# Substitutions in an antibody Fv modelled against a Corynebacterium primase C-terminal 1 domain-containing protein

Target (residues unprefixed): MWGETHPAEAAYYANIAVHRGWHVAADRAMGYLANTGREFTADDLRRLLDQAGDPTTPNAYGGLLMAWSRRGIIRKTGYRCSTQPKRHGGVNAVWVGTK

Starting Fv (heavy chain H:, light chain L:, each numbered sequentially): VH: EVQLVQSGPELKKPGASVKVSCKASGYTSTIPSMNWVRQAPGQGLEWMGWIFKSFSEPTYADDFKGRFVFSLDTSVSTAYLQISSLKAEDTAVYYCERALQDINWGQGTLVTVSS VL: DIQVTQSPSSLSASVGDRVTITCITSTDTNGLINWYQQKPGKVPKLLISGATTLSPGVPSRFSGSGSGTDFTLTISSLQPEDVATYYCLQFLRLPWTFGQGTKVEIK

Here is the predicted structure of the unmutated complex.
Amino acid sequence: MWGETHPAEAAYYANIAVHRGWHVAADRAMGYLANTGREFTADDLRRLLDQAGDPTTPNAYGGLLMAWSRRGIIRKTGYRCSTQPKRHGGVNAVWVGTK
Amino acid sequence: EVQLVQSGPELKKPGASVKVSCKASGYTSTIPSMNWVRQAPGQGLEWMGWIFKSFSEPTYADDFKGRFVFSLDTSVSTAYLQISSLKAEDTAVYYCERALQDINWGQGTLVTVSS
Amino acid sequence: DIQVTQSPSSLSASVGDRVTITCITSTDTNGLINWYQQKPGKVPKLLISGATTLSPGVPSRFSGSGSGTDFTLTISSLQPEDVATYYCLQFLRLPWTFGQGTKVEIK
């Protein structure tokens, strides 16, 4: 955990320090996504958390995935084109829950 | 503020069926998921499983595979728990709780199964 | 299944006492533990998410700590309204499992 922290991870940690409702929902969403056996992206995470209120920064979603990957709960498997309406030509990392 | 309102208590005989509803209010969008939790009289909490709109099938804990069926009706923001072939040991309070925002649980539905 | 064991099963303490409840899991849960409070005759209420994060509106006398397989819920100064049964839940692996509960009473 200590040492080098990616800026997106720093944004995630800063967000959960001040946004407890979002943090509660984010923990539960990761518990669900990591247990499905299906691949998922940040777009899936955003869709699940739409009703939890906005994070303090959009980077919080990517940061969440990075933080949980460092904990060994999920792993990256590849990349996929974004399904978000406003993310033209963008790509999302693809994740799956670890065994 | 989001509230989950469950249907009222049920008194049933063994072999009957029951359908418990859990309606969300205060939303402007559909319910994405729901957890169900059982509490038998004087006992602890037991996770029954969950249903998630984005997946084709609900997930059930082993003890709840078979007679227990979860469903969602997103048009009326309502989740359902149906229990068929009721047994006396199904007597319990059944709670719904939002899978991702479990700050507020439904008030519980007492299902009593007795001869 | 991940087994979740709470201790003690019950306790009785005076108003103002520091109360600790432990939750032991059969495998490392990576901090994916929630704590719930159920007051007599009431529905359960989320107190702590992810082992340490206080749920909105929960009094600051409640705190969560721990890692790996060992987790603790602490009430720094027990109040009369804290009479309840407390449950931990692991949500790392399906099926999600609750501890058996810890009943807290006032002497």

All structures and effects on binding described here are predictions, not measurements.

## H:F52L/L:L54W/L:L94N

With H:F52L in CDR-H2, L:L54W in CDR-L2 and L:L94N in CDR-L3, computed binding goes up, and the variant becomes the reference. H:L52 keeps the phenylalanine's packing on L48 and adds Y32, while H:K53 gains a salt bridge to D50. L:W54 only grazes the target, and L:N94 preserves the packing and backbone hydrogen bond to N35. The wider hydrophobic contact of H:L52 may contribute, although its effect is not isolated.

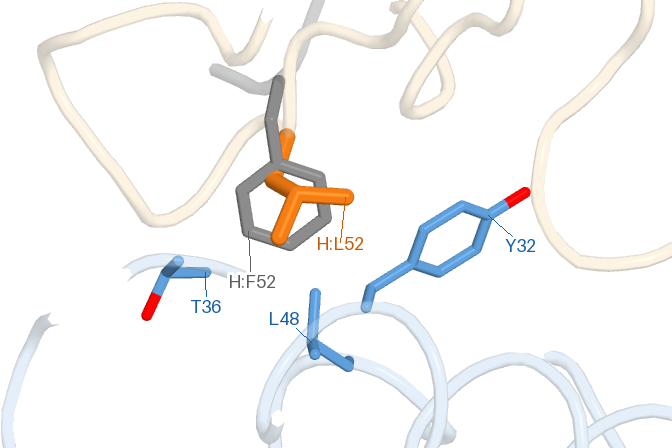
H:F52L beside Y32, T36 and L48, with the old side chain gray, the new one orange and target residues blue. Each close-up shows one of several predicted models, with close polar atoms joined by dashes; only those that persist from model to model count as bonds in the text.

## H:K53D/H:L100F

H:K53D in CDR-H2 and H:L100F in CDR-H3 are together expected to reduce affinity. The charge reversal trades a salt bridge with D50 for one with R47. H:F100 reaches A25 and L49 but leaves R28, while H:F55 loses L33 and R38, and H:A99 its backbone hydrogen bond to Y32. The larger ring may displace its neighbours.

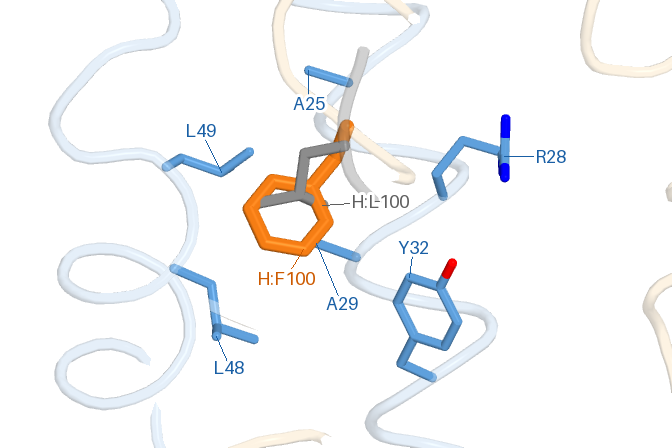
H:L100F among A25, R28, A29, Y32, L48 and L49.

## H:N35Y/H:L100W/H:Q101L

Combining H:N35Y in CDR-H1 with H:L100W/H:Q101L in CDR-H3 puts the variant far behind in the prediction. No reliable complex is obtained. In the reference, H:L100 already lies against R28, A29, Y32 and L48, with H:N35 at the edge of the same patch, so the added aromatic bulk plausibly crowds it.

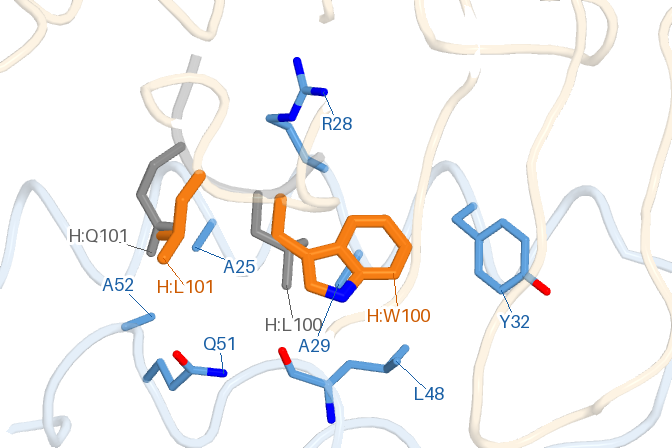
H:L100W/H:Q101L near target residues including R28, Y32, L48 and Q51.

## H:S56R/H:D102E/L:L32M

H:S56R in CDR-H2, H:D102E in CDR-H3 and L:L32M in CDR-L1 leave computed binding essentially unchanged, and are not retained. L:M32 packs on W68 as leucine does, but neither H:R56 nor H:E102 holds a stable contact. The salt bridge from H:D102 to R28 is therefore either dispensable or offset by new packing of H:F55 on D44 and L:T53 on V24.

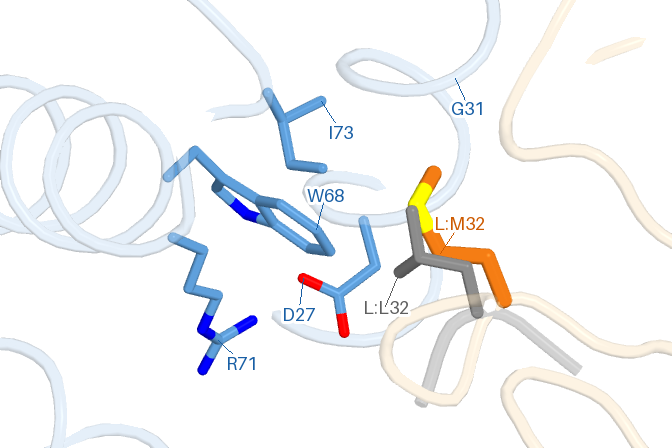
L:L32M with D27, G31, W68, R71 and I73.

## H:F55L/L:L32Y

Computed binding goes down with H:F55L in CDR-H2 and L:L32Y in CDR-L1. L:Y32 keeps W68, adds packing on D27 and hydrogen-bonds to W68 and R71, whereas H:L55 retains only a faint trace of the ring's contact with L33 and R38. The new polar contacts may not repay that loss, or may carry a desolvation cost of their own.

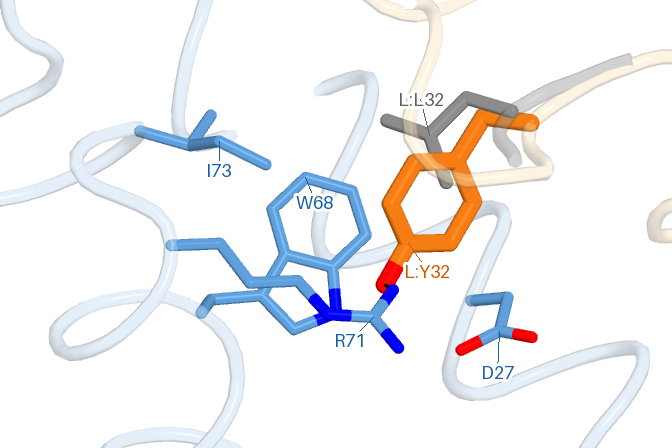
L:L32Y beside D27, W68, R71 and I73.

## H:L52Y/H:S54L/L:L92I

H:L52Y/H:S54L in CDR-H2, joined by L:L92I in CDR-L3, is expected to reduce affinity sharply. The Fv cannot be placed with confidence. Both heavy-chain substitutions add bulk near L48, and the β-branched isoleucine might disturb a backbone that hydrogen-bonds to N35 in the reference.

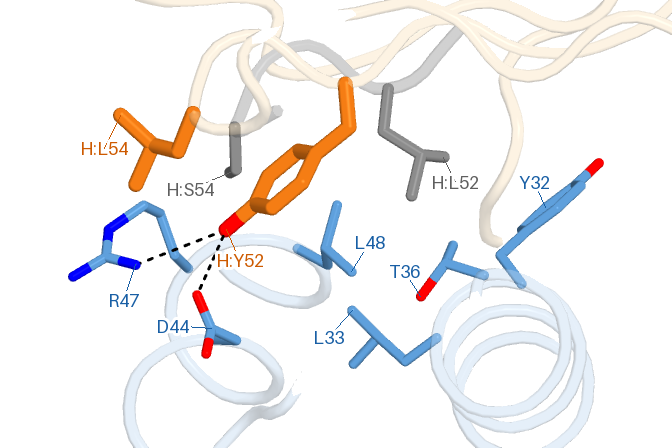
H:L52Y/H:S54L near target residues including Y32, R47 and L48.

## H:L100S/L:N94V

The variant carrying H:L100S in CDR-H3 and L:N94V in CDR-L3 comes out ahead in the prediction and becomes the reference. Serine gives up the leucine's packing on R28, A29, Y32 and L48, and merely brushes G21 and A25. H:A99 now packs on R28, H:Y27 on Q51 and H:F55 on T36, although the H:K53 salt bridge is among the contacts lost. L:V94 holds N35 as its predecessors do. The contacts alone do not explain the gain; a smaller residue may let CDR-H3 settle differently.

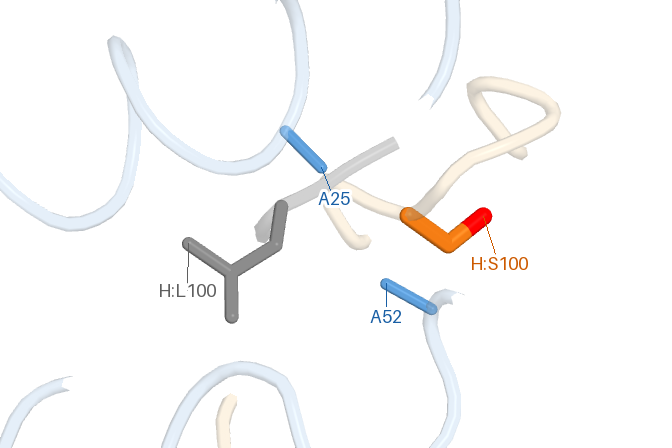
H:L100S near A25 and A52, with the old binder laid onto the new pose.

## H:T30S/L:W96L

H:T30S in CDR-H1 with L:W96L in CDR-L3 comes out behind in the prediction. H:S30 gains a backbone hydrogen bond to Q51, but L:L96 no longer engages R28, G31 and Y32. Loss of the indole is the likelier cause, since a broad ring can cover the flat helix surface at a glycine, which leucine may not reach.

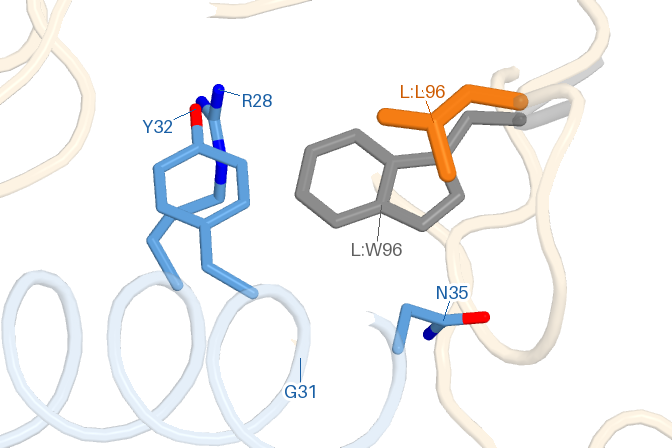
L:W96L facing R28, G31, Y32 and N35.

## H:L52T/H:Q101M/L:V94N

Computed binding drops steeply with H:L52T in CDR-H2, H:Q101M in CDR-H3 and the return to asparagine in L:V94N. The resulting complex is too uncertain to interpret. Because an earlier reference accommodates L:N94, suspicion falls on the shorter, polar threonine opposite Y32, or on the loss of the glutamine lying against G21 and A52.

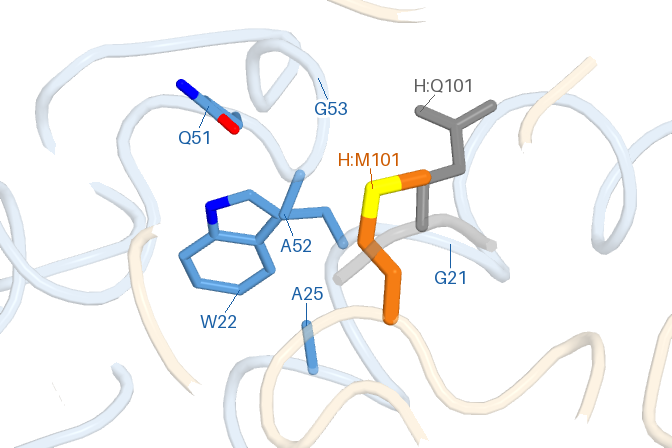
H:Q101M near target residues including G21, W22 and A52.

## H:L52I/H:F55W

Two conservative CDR-H2 substitutions, H:L52I/H:F55W, are expected to reduce affinity greatly. No dependable binding mode emerges. Isoleucine moves the branch point toward the backbone, which may spoil packing on Y32, and tryptophan may be too large for the phenylalanine's site on L33, T36 and R38.

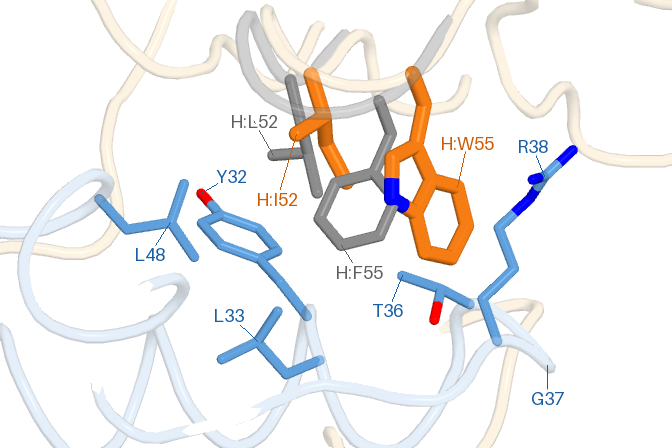
H:L52I/H:F55W near Y32, L33, T36 and R38, with the variant laid onto the reference pose.

## H:L52P/L:S49V

With H:L52P in CDR-H2 and L:S49V in the framework, the variant falls far behind in the prediction. Its placement on the target is unresolved. Proline could distort the loop and withdraw packing from Y32, while valine adds bulk where the small serine sits against V24.

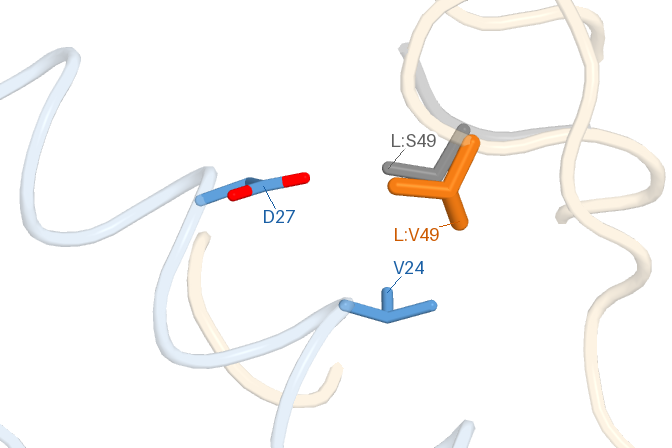
L:S49V beside V24 and D27, with the variant laid onto the reference pose.

## H:S29T/H:S33T/H:L52Y

H:S29T/H:S33T in CDR-H1, combined with H:L52Y in CDR-H2, lowers computed binding severely. There is no trustworthy complex to examine. H:S33 and H:L52 both pack on Y32 in the reference, so enlarging them may overfill that space. Tyrosine at H:52 has now appeared in two very unfavorable variants with different partners, which implicates it without proof.

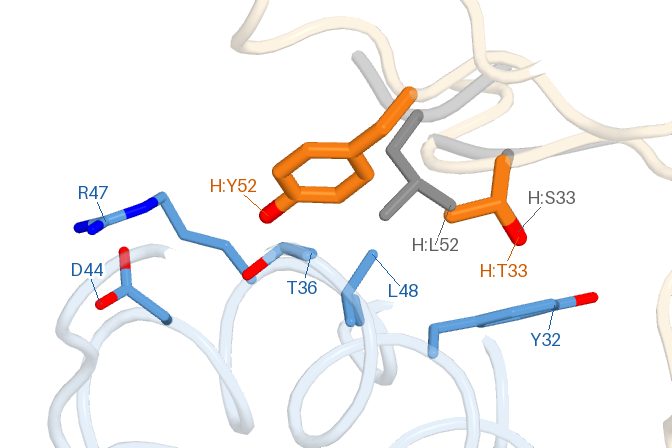
H:S33T/H:L52Y around Y32 and L48, with the variant laid onto the reference pose.

## L:L32G/L:R93K

A large loss of affinity is expected from L:L32G in CDR-L1 with L:R93K in CDR-L3. The model finds no convincing pose. Glycine removes the side chain that packs on W68 and I73 and makes the loop more flexible. This seems more consequential than exchanging basic residues at L:93, which only skims N35 and K99.

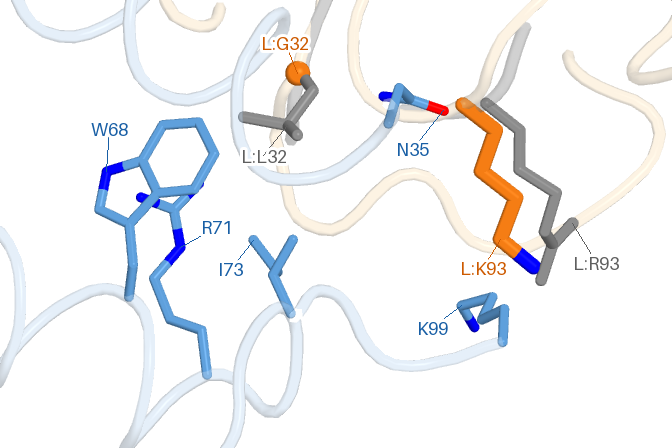
L:L32G/L:R93K near N35, W68, I73 and K99, with the variant laid onto the reference pose.

## H:F55E/L:W54L

Computed binding goes up with H:F55E in CDR-H2 and the reversion L:W54L in CDR-L2, and both pass into the reference. H:E55 abandons the packing on L33, T36 and R38 and forms no lasting salt bridge with R38. L:L54 replaces packing on R20 with a backbone hydrogen bond to it. Elsewhere, H:S33 hydrogen-bonds to Y32, the H:R98 backbone hydrogen-bonds to R28, and H:L52 reaches T36, while H:Q101 leaves G21 and A52. The gain may stem from this readjustment, and it shows that the ring at H:55 is not indispensable.

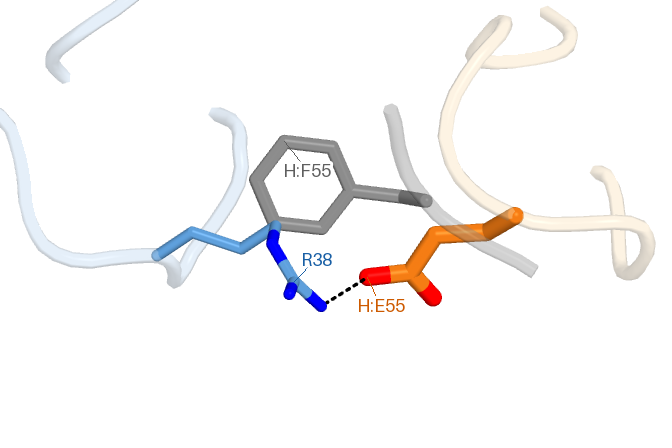
H:F55E near R38, with the old binder laid onto the new pose.

## L:S49F/L:F91D

L:S49F in the framework and L:F91D in CDR-L3 place the variant far behind in the prediction. No credible arrangement of the complex is found. In the reference, L:S49 packs on V24 and hydrogen-bonds to D27, while L:F91 covers D27 and G31. The substitutions remove that hydroxyl and would set a carboxylate against D27, where repulsion is likely.

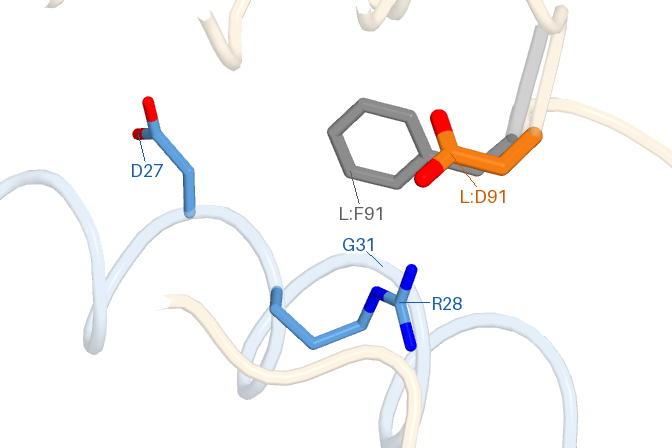
L:F91D facing D27, R28 and G31, with the variant laid onto the reference pose.

## H:L52R/H:S54T

The CDR-H2 pair H:L52R/H:S54T is expected to reduce affinity substantially. The Fv adopts another pose, in which H:R52 hydrogen-bonds to the backbone of D50 and G53 and packs on D54, and H:T54 has no persistent partner. A long, charged side chain probably suits the leucine's site on Y32 and T36 poorly.

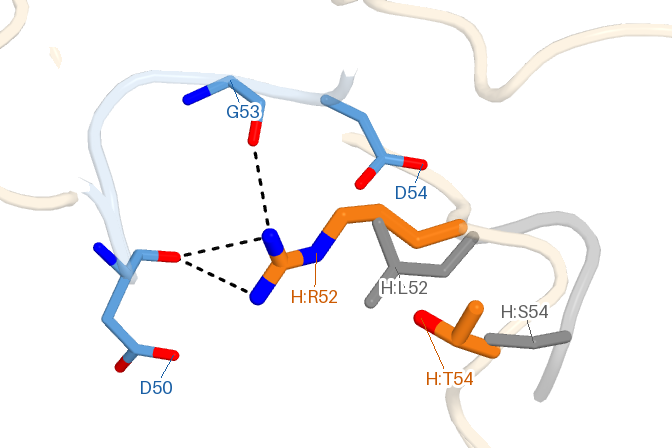
H:L52R/H:S54T with D50, G53 and D54, the old binder laid onto the new pose.

## H:E97L/L:L89Y

With H:E97L in CDR-H3 and L:L89Y in CDR-L3, computed binding falls a long way. The pose changes, and both positions turn from R28 toward Q51, which L:Y89 packs on and hydrogen-bonds to. Leucine cannot replace the salt bridge from H:E97 to R28, and tyrosine may crowd the arginine, so either could dislodge it.

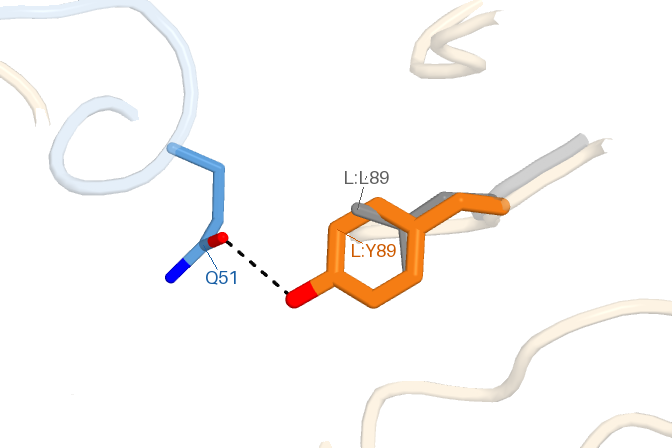
L:L89Y beside Q51, with the old binder laid onto the new pose.

## H:E55F/H:A99L

Restoring phenylalanine with H:E55F in CDR-H2, alongside H:A99L in CDR-H3, is expected to enhance affinity, and the variant becomes the reference. H:F55 recovers L33, T36 and R38. Where alanine offers packing on Y32 and a backbone hydrogen bond to R28, H:L99 packs across A25, R28, A29 and Y32, much of the surface once covered by H:L100. H:Q101 regains G21 and A52, although H:S33 loses Y32. Filling this largely nonpolar patch plausibly helps, but the two substitutions are not tested separately.

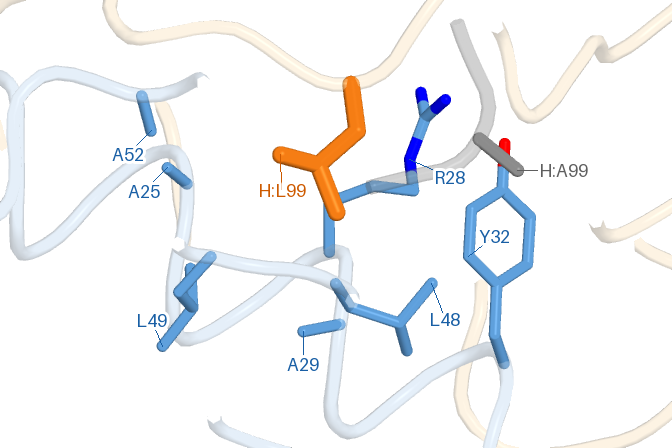
H:A99L among target residues including A25, R28, A29 and Y32, with the old binder laid onto the new pose.

## The resulting design

This last reference is the best design overall. It differs from the start by H:F52L/H:A99L/H:L100S/L:L94V, has a confidently modelled interface, and comes out far ahead of the starting Fv in the prediction.

Final sequence: VH: EVQLVQSGPELKKPGASVKVSCKASGYTSTIPSMNWVRQAPGQGLEWMGWILKSFSEPTYADDFKGRFVFSLDTSVSTAYLQISSLKAEDTAVYYCERLSQDINWGQGTLVTVSS VL: DIQVTQSPSSLSASVGDRVTITCITSTDTNGLINWYQQKPGKVPKLLISGATTLSPGVPSRFSGSGSGTDFTLTISSLQPEDVATYYCLQFLRVPWTFGQGTKVEIK

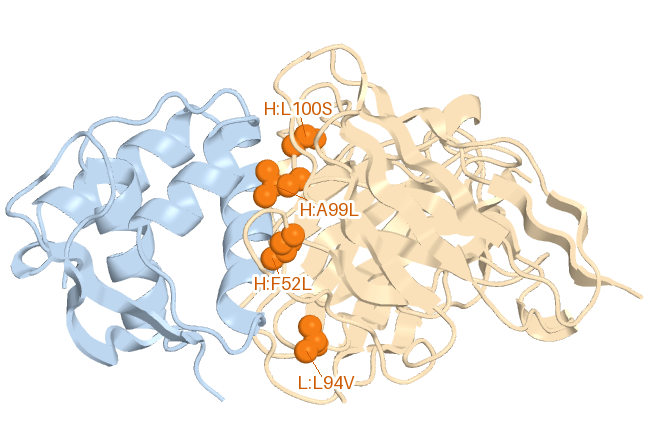
The final complex, with the target pale blue, the binder pale orange and side chains that differ from the start as orange spheres.

## What the predictions favor

Because substitutions are always combined, preferences at single positions remain inferences. The predictions favor an interface centred on the target helix bearing V24, D27, R28, G31, Y32 and N35. R28 is best met by an acid at H:E97, supported by a hydrogen bond from L:Y36, and the surface around G31 by the aromatic rings of L:F91 and L:W96. Leucine suits H:52, against Y32, and H:99, across A25 to Y32, with a small serine beside it at H:100.

Toward the edges, the favored residues are a small, polar L:S49 at V24, glutamine at H:101 near G21 and A52, and leucine or methionine at L:32 against W68. N35 is held through the backbone of L:92 and L:94, which probably explains why several side chains serve at L:94. Phenylalanine at H:55 covers L33, T36 and R38, though this contact can be given up.

The predictions argue against aromatic bulk at H:100, replacing H:L52, enlarging L:S49, placing an acid opposite D27, and removing the side chains of H:E97, L:L32 or L:W96. They also give little reason to pursue new peripheral hydrogen bonds at the expense of the packing and charge pairing on the central helix.